# Mutational analysis of a minibinder against a putative DNA glycosylase

The target is a putative 3-methyladenine DNA glycosylase from unclassified Alphaproteobacteria.

Target sequence: MQKLDRDFFLQNSDDVAIKLLGKMMVINHSQNQQFKAIITETESYRGADPASHASSKMTSRNQAMFMSCGTIYVYLIYGMHYCLNFVCEAEGFPSAVLIRAVQVFEPNFLELDGPGRVCKNLKIDKSFNKTNIFIERKIEVFDVANKVKYLKLPRVGISKNKEALLRFKIIK

Starting binder sequence: QTFEELRAEFAGHPTFNEVVRDFAAQKRYLRRLANGEEEEEEDDEEEEEEEIENLTADELREFLDQEGIDFEEFLEYLRRTQQ

Here is the predicted structure of the unmutated complex.
């Protein structure tokens, strides 16, 4: 298995979100505990997009989005759940892909629908924020699928730019 | 438990209010899209309150599930964090 490289994540986050579908994530925890999962749903957010956290400017919350590609951006939503993002494109240009759903196959088969459930069950929290998949390797992403069929859908829970079809979901 | 009962129990809780407003905004948008209506630049306060009053507990559960949030865990969180 080969890891997705830096050039993959330097692409436009709209393209990365599509191409991440069917790829494998490995989440590495202490004492060699691992989760292995296939990415099944993604959303793209770019700085020019009014729905993006970075649409206004850099804040302490969204600072990760402006870092180099492969940076993990994790934020707390509704005071209780985390959302996982991978930063894309060149450093200083804020873009990211939200991981909305995965199918876990190690240690057990489990379908995780919704970003809160993804982070809760994979035990992803704020300690992942601003780490990088190429450096700290708390999360690694592997090229294990060639092609998948998918739907383009409106993004969930946004009030602006709702007509953009920037949510991508695998069709079985 | 009905949405009116939830609203009465959690009135003033900032997390509950944030979730309800986000959900109401999504529902209003989807309704307008289904009816072929144009998106408005901003909602007025009366329309938002009317949309919130028409929400159901089952709809709130579905919205939270879509975000990957367990409804019972959410309620437990709210009760634990009430002032």
């Amino acid at each position: 298995m080969q890891k997705l490289d830096r050039d993959f994540f330097l692409q436009n986050s709209d393209d990365v979100a599509i191409k991440l579908l069917g790829k494998m994530m490995v989440i590495n925890h202490s004492q060699n505990q691992q989760f292995k999962a296939i990415i099944t749903e993604t959303e793209s957010y770019r700085g020019a997009d009014p729905a993006s956290h970075a649409s206004s400017k850099m804040t302490s919350r969204n600072q990760a989005m402006f870092m180099s590609c492969g940076t993990i951006y994790v934020y707390l939503i509704y005071g209780m759940h985390y959302c996982l993002n991978f930063v894309c494109e060149a450093e200083g240009f804020p873009s990211a892909v939200l991981i909305r759903a995965v199918q876990v196959f190690e240690p057990n088969f489990l379908e995780l629908d919704g970003p809160g459930r993804v982070c809760k069950n994979l035990k992803i929290d704020k300690s992942f924020n601003k780490t990088n998949i190429f450096i700290e390797r708390k999360i690694e992403v592997f090229d294990v699928a060639n092609k998948v069929k998918y739907l383009k859908l409106p993004r969930v829970g946004i009030s602006k730019n709702k007509e953009a079809l920037l949510r991508f979901k695998i069709i079985k | 438990q009905t949405f009116e009962e939830l609203r009465a129990e959690f009135a003033g809780h900032p997390t509950f209010n944030e979730v309800v407003r986000d959900f109401a905004a999504q529902k209003r948008y989807l309704r307008r899209l289904a009816n072929g209506e144009e998106e408005e630049e901003e909602d007025d306060e009366e329309e938002e309150e009317e949309e919130i009053e028409n929400l159901t507990a089952d709809e709130l559960r579905e919205f939270l599930d879509q975000e990957g949030i367990d409804f019972e865990e959410f309620l437990e969180y709210l009760r634990r964090t009430q002032q």

All structures and mutational effects described here are computed, and none has been measured experimentally.

## 1. E73->D

According to the model, E73->D likely has no effect on binding. The shorter acid, in binder helix 5, keeps the salt bridge with target K120, suggesting some tolerance in side-chain length. The starting binder remains the parent sequence.

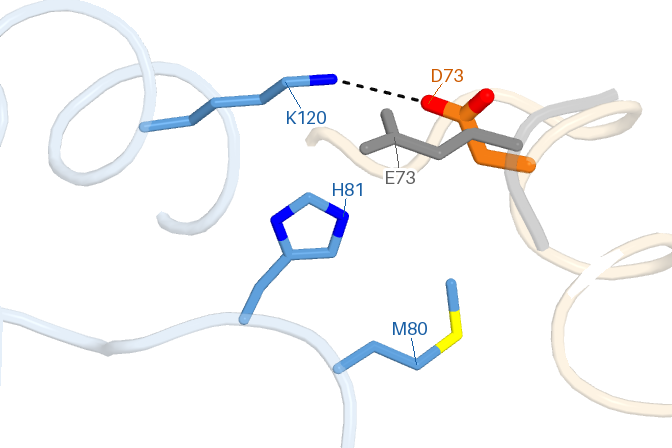
E73->D near target M80, H81 and K120, with the old side chain gray, the new one orange and target residues blue. Dashes in these pictures mark polar contacts in a single prediction; the text follows the consensus of the predictions, so the two can differ.

## 2. E73->R

E73->R is predicted to be harmful to binding and is not retained. The model cannot place the binder reliably. Arginine would put a positive charge beside target K120, plausibly turning the attraction both acids provide into repulsion.

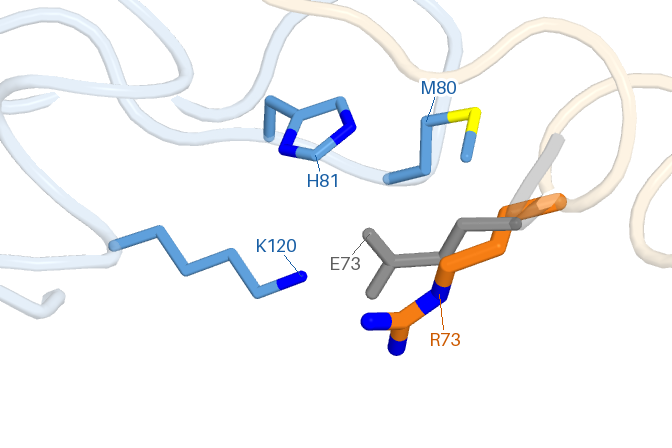
E73->R beside target M80, H81 and K120.

## 3. Y29->A + D65->Y

With Y29->A + D65->Y in place, the binder is predicted to fall far short of the parent sequence, and both mutations are discarded. Its placement becomes uncertain. In the parent, Y29 of helix 2 rests against target K162 and hydrogen-bonds to its backbone, while D65 of helix 4 forms a salt bridge with target R117. Either loss could be responsible.

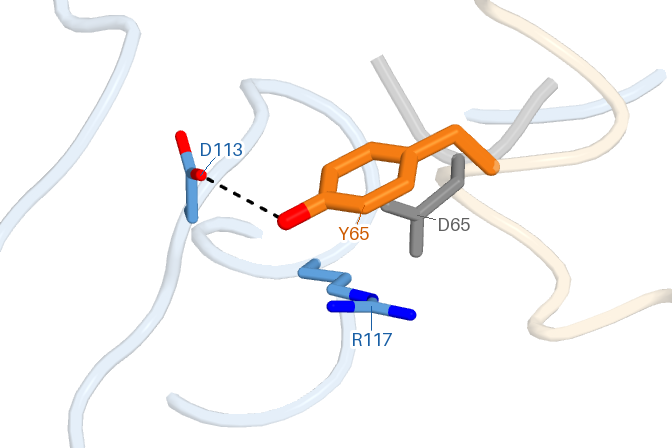
D65->Y beside target D113 and R117.

## 4. E67->M

The E67->M form is expected to grip the target more tightly and becomes the parent sequence. This helix 4 position gives up its salt bridge with target R100 but keeps its backbone hydrogen bond to G116. Binder Q26 gains a hydrogen bond to the target's G157 backbone, and Y29 now meets S159 and K160. Methionine may let helix 2 settle more closely, although its own contacts do not explain the gain.

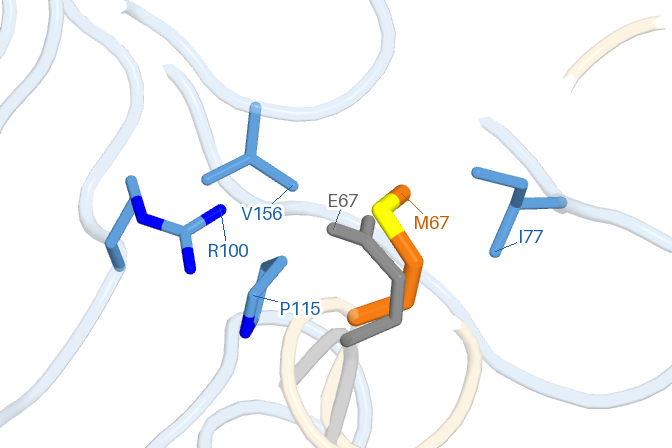
E67->M among target I77, R100, P115 and V156.

## 5. Q26->Y

The model indicates that Q26->Y likely enhances binding, and it is carried forward. In helix 2, glutamine contacts target V156 and hydrogen-bonds to the G157 backbone. Tyrosine instead bonds to the R155 backbone and lies along R155, V156 and G157. This broader coverage probably outweighs a lost hydrogen bond between binder E39 and the target's K162 backbone.

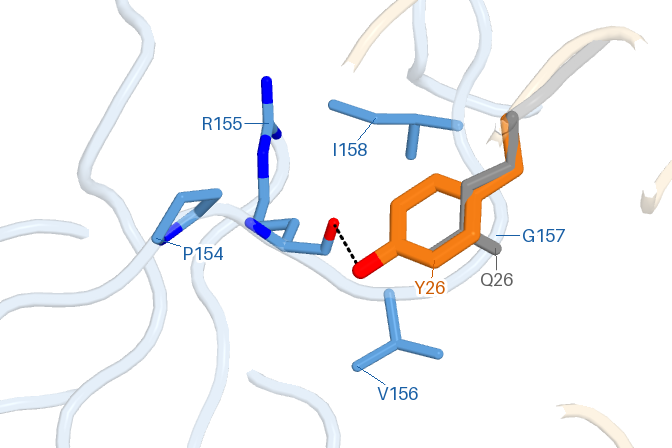
Q26->Y alongside target residues P154 to I158.

## 6. G68->E

G68->E is computed to be very harmful to binding and is rejected. The loop glycine forms a backbone hydrogen bond with target R117. Glutamate instead pairs with R100 and touches P115, and the binder shifts, pulling its Y26 away from target R155 and V156. New contacts elsewhere do not compensate, suggesting that this loop needs glycine's small size or backbone flexibility.

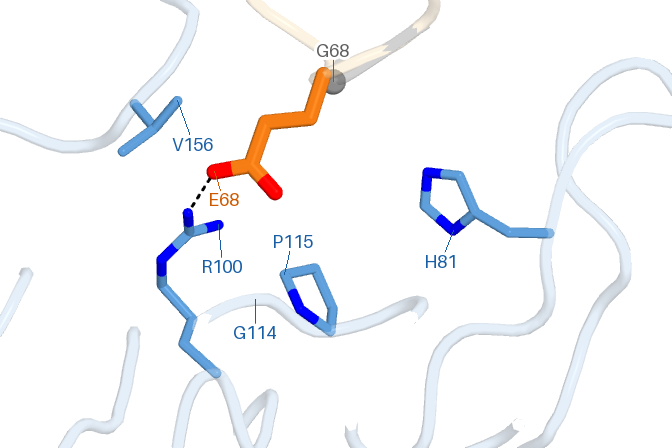
G68->E near target R100, G114 and P115, with the old binder superimposed on the new pose.

## 7. D22->F

Carrying D22->F, the binder is predicted to underperform the parent sequence, which is kept. The helix 2 aspartate sits against target Y78 and hydrogen-bonds to it, whereas phenylalanine only grazes Y78 and G157. Binder Y26 also loses its packing against target R155. The ring may be too bulky to settle here.

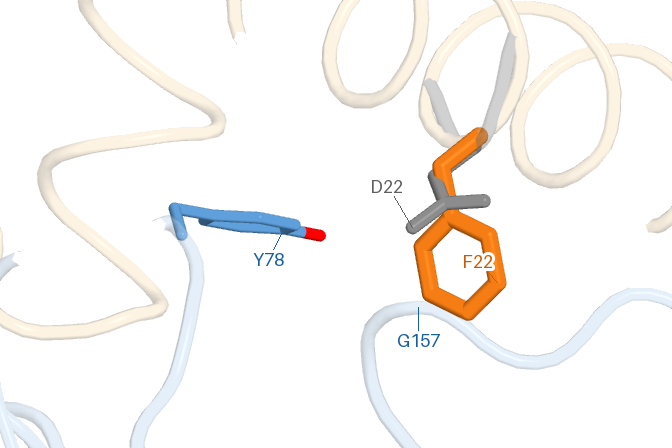
D22->F beside target Y78 and G157.

## 8. E39->V

The E39->V form is expected to hold the target about as tightly as the parent sequence and is not adopted here. This binder loop position exchanges contact with target K160 for contact with K162. Despite the nearby lysines, its negative charge appears dispensable.

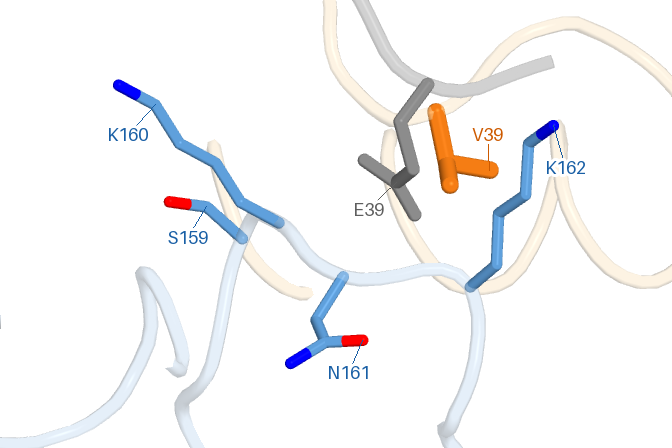
E39->V near target residues S159 to K162.

## 9. D22->A + E39->R

By the model's estimate, D22->A + E39->R likely leaves binding unchanged, and neither is kept. Alanine loses the hydrogen bond to target Y78, arginine finds no lasting partner, and binder Y26 loses its contacts with target R155. Unless the mutations offset each other, the hydrogen bond from position 22 is expendable, which points to bulk as phenylalanine's problem.

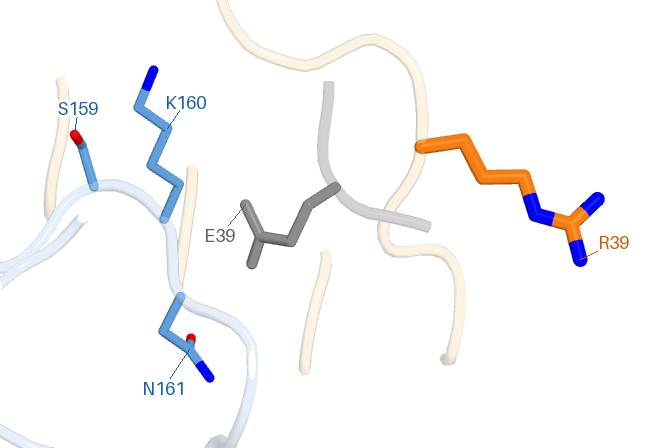
E39->R near target S159, K160 and N161.

## 10. Y77->R

For predicted binding, Y77->R is strongly detrimental, so the parent sequence stands. The helix 5 tyrosine lies against target G79 and M80. Arginine still touches M80 and hydrogen-bonds to the G79 backbone, but a flexible, charged side chain probably covers this nonpolar patch less well than a ring.

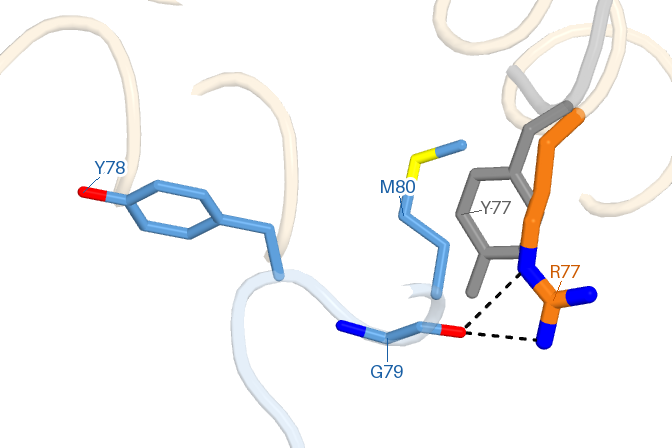
Y77->R beside target Y78, G79 and M80.

## 11. E42->R

With E42->R, the modelled binder matches the parent sequence, and the mutation is set aside. The loop glutamate only brushes target K160, and arginine makes no persistent contact. The position seems too peripheral for its charge to matter.

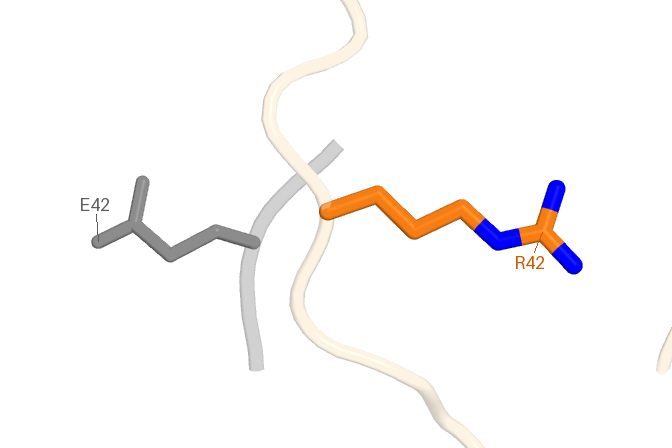
E42->R, with the old binder superimposed on the new pose and no target residue close enough to draw.

## 12. Q66->H

The Q66->H form is predicted to grip the target less tightly and is dropped. Histidine preserves this helix 4 position's backbone hydrogen bond to target R100 but loses glutamine's contact with V156. Binder L30 also leaves target P154. The rigid ring may be unable to follow glutamine's path.

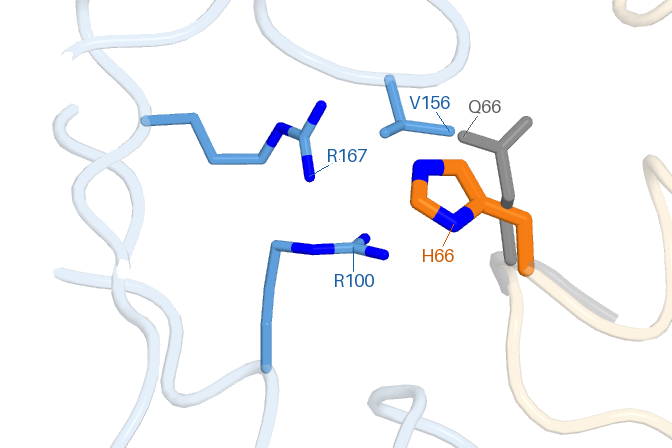
Q66->H among target R100, V156 and R167.

## 13. E39->V + Y77->F

The model suggests that E39->V + Y77->F likely strengthens binding, and both enter the parent sequence. Valine again contacts target K162, while phenylalanine retains M80 but not G79. Binder Y29 gains target A164, as binder L30 and L33 release P154. Because E39->V alone is neutral, the gain probably comes from Y77->F or the combination. A wholly nonpolar ring may suit the methionine better.

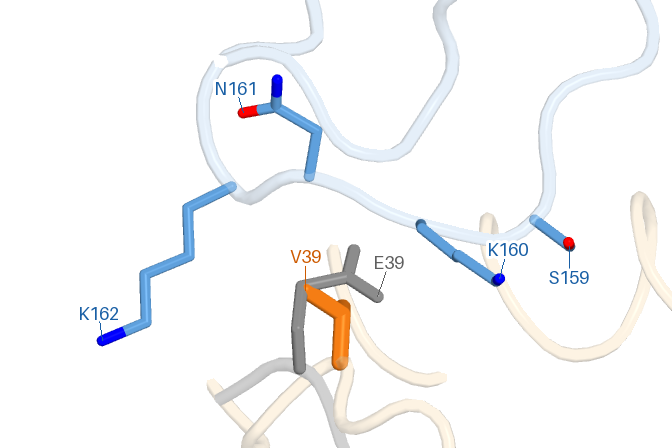
E39->V beside target S159, K160, N161 and K162.

## 14. V19->F + A25->Y

V19->F + A25->Y is predicted to be severely harmful to binding, and neither is retained. No dependable binding arrangement emerges. In the parent's helix 2, V19 rests on target Y78 and A25 lightly touches I158 and S159. Either larger side chain could crowd the interface, but their effects cannot be separated.

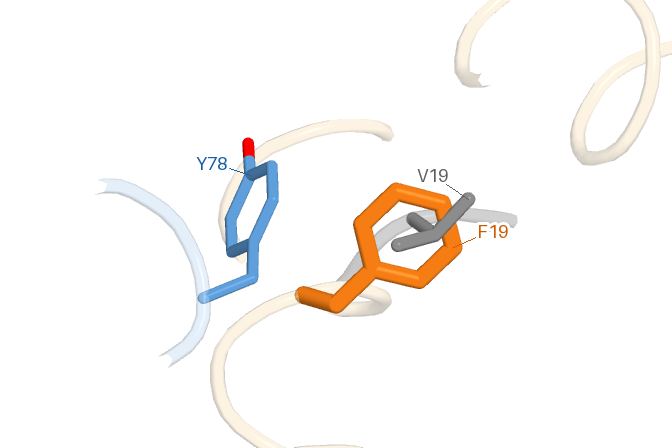
V19->F beside target Y78.

## 15. Y29->F

With Y29->F in place, the binder is expected to trail the parent sequence, so tyrosine stays. Y29 contacts target I158 to N161 and A164, and hydrogen-bonds to the N161 backbone. Phenylalanine keeps only I158 and S159, and binder Y26 loses its hydrogen bond to target R155. Although binder L30 and L33 regain target P154, the hydroxyl appears important for anchoring helix 2.

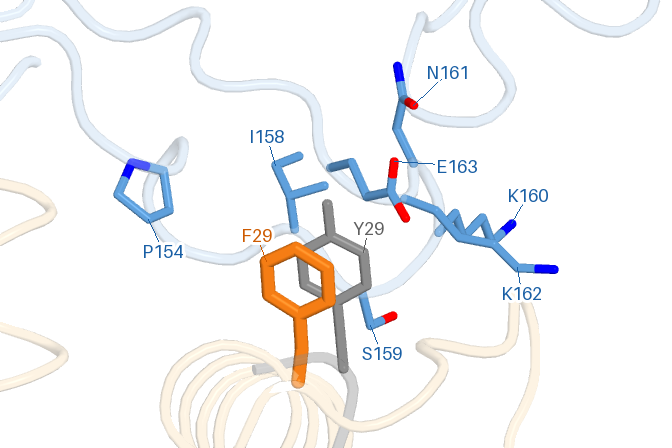
Y29->F alongside target P154 and residues I158 to E163.

## What the target asks of a binder

The best design combines Q26->Y + E39->V + E67->M + Y77->F. Its interface is modelled confidently, and it is predicted to bind far better than the starting binder.

Final sequence: QTFEELRAEFAGHPTFNEVVRDFAAYKRYLRRLANGEEVEEEDDEEEEEEEIENLTADELREFLDQMGIDFEEFLEFLRRTQQ

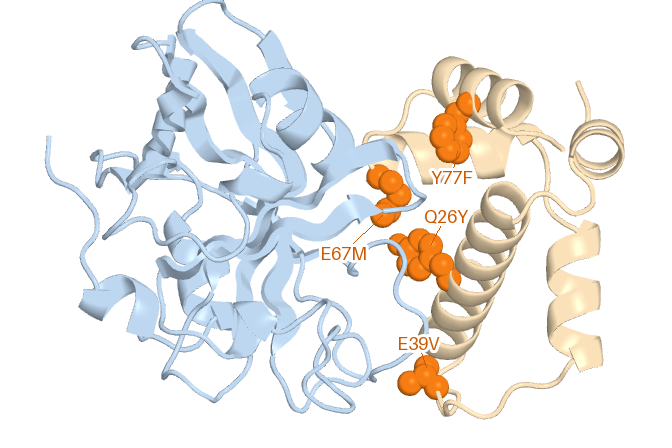
The final complex, with the target pale blue, the binder pale orange and mutated side chains as orange spheres.

The predictions favor tyrosines at binder positions 26 and 29, covering the target's R155 to A164 loop and hydrogen-bonding to its backbone. Near target M80 they favor a nonpolar ring at 77, alongside I69 and F74, and an acid at 73 facing K120. Binder Q66, M67 and G68 are the preferred residues for backbone hydrogen bonds to target R100, G116 and R117. The D65 salt bridge with R117 also persists, though it is never tested alone.

Target Y78 is cradled by binder T15, E18, V19, D22 and I69, with modest size apparently preferred at 22. The predictions disfavor arginine at 73 or 77, glutamate at 68, histidine at 66, phenylalanine at 22 or 29, and large rings introduced together at 19 and 25. Charge at loop positions 39 and 42 appears to matter little.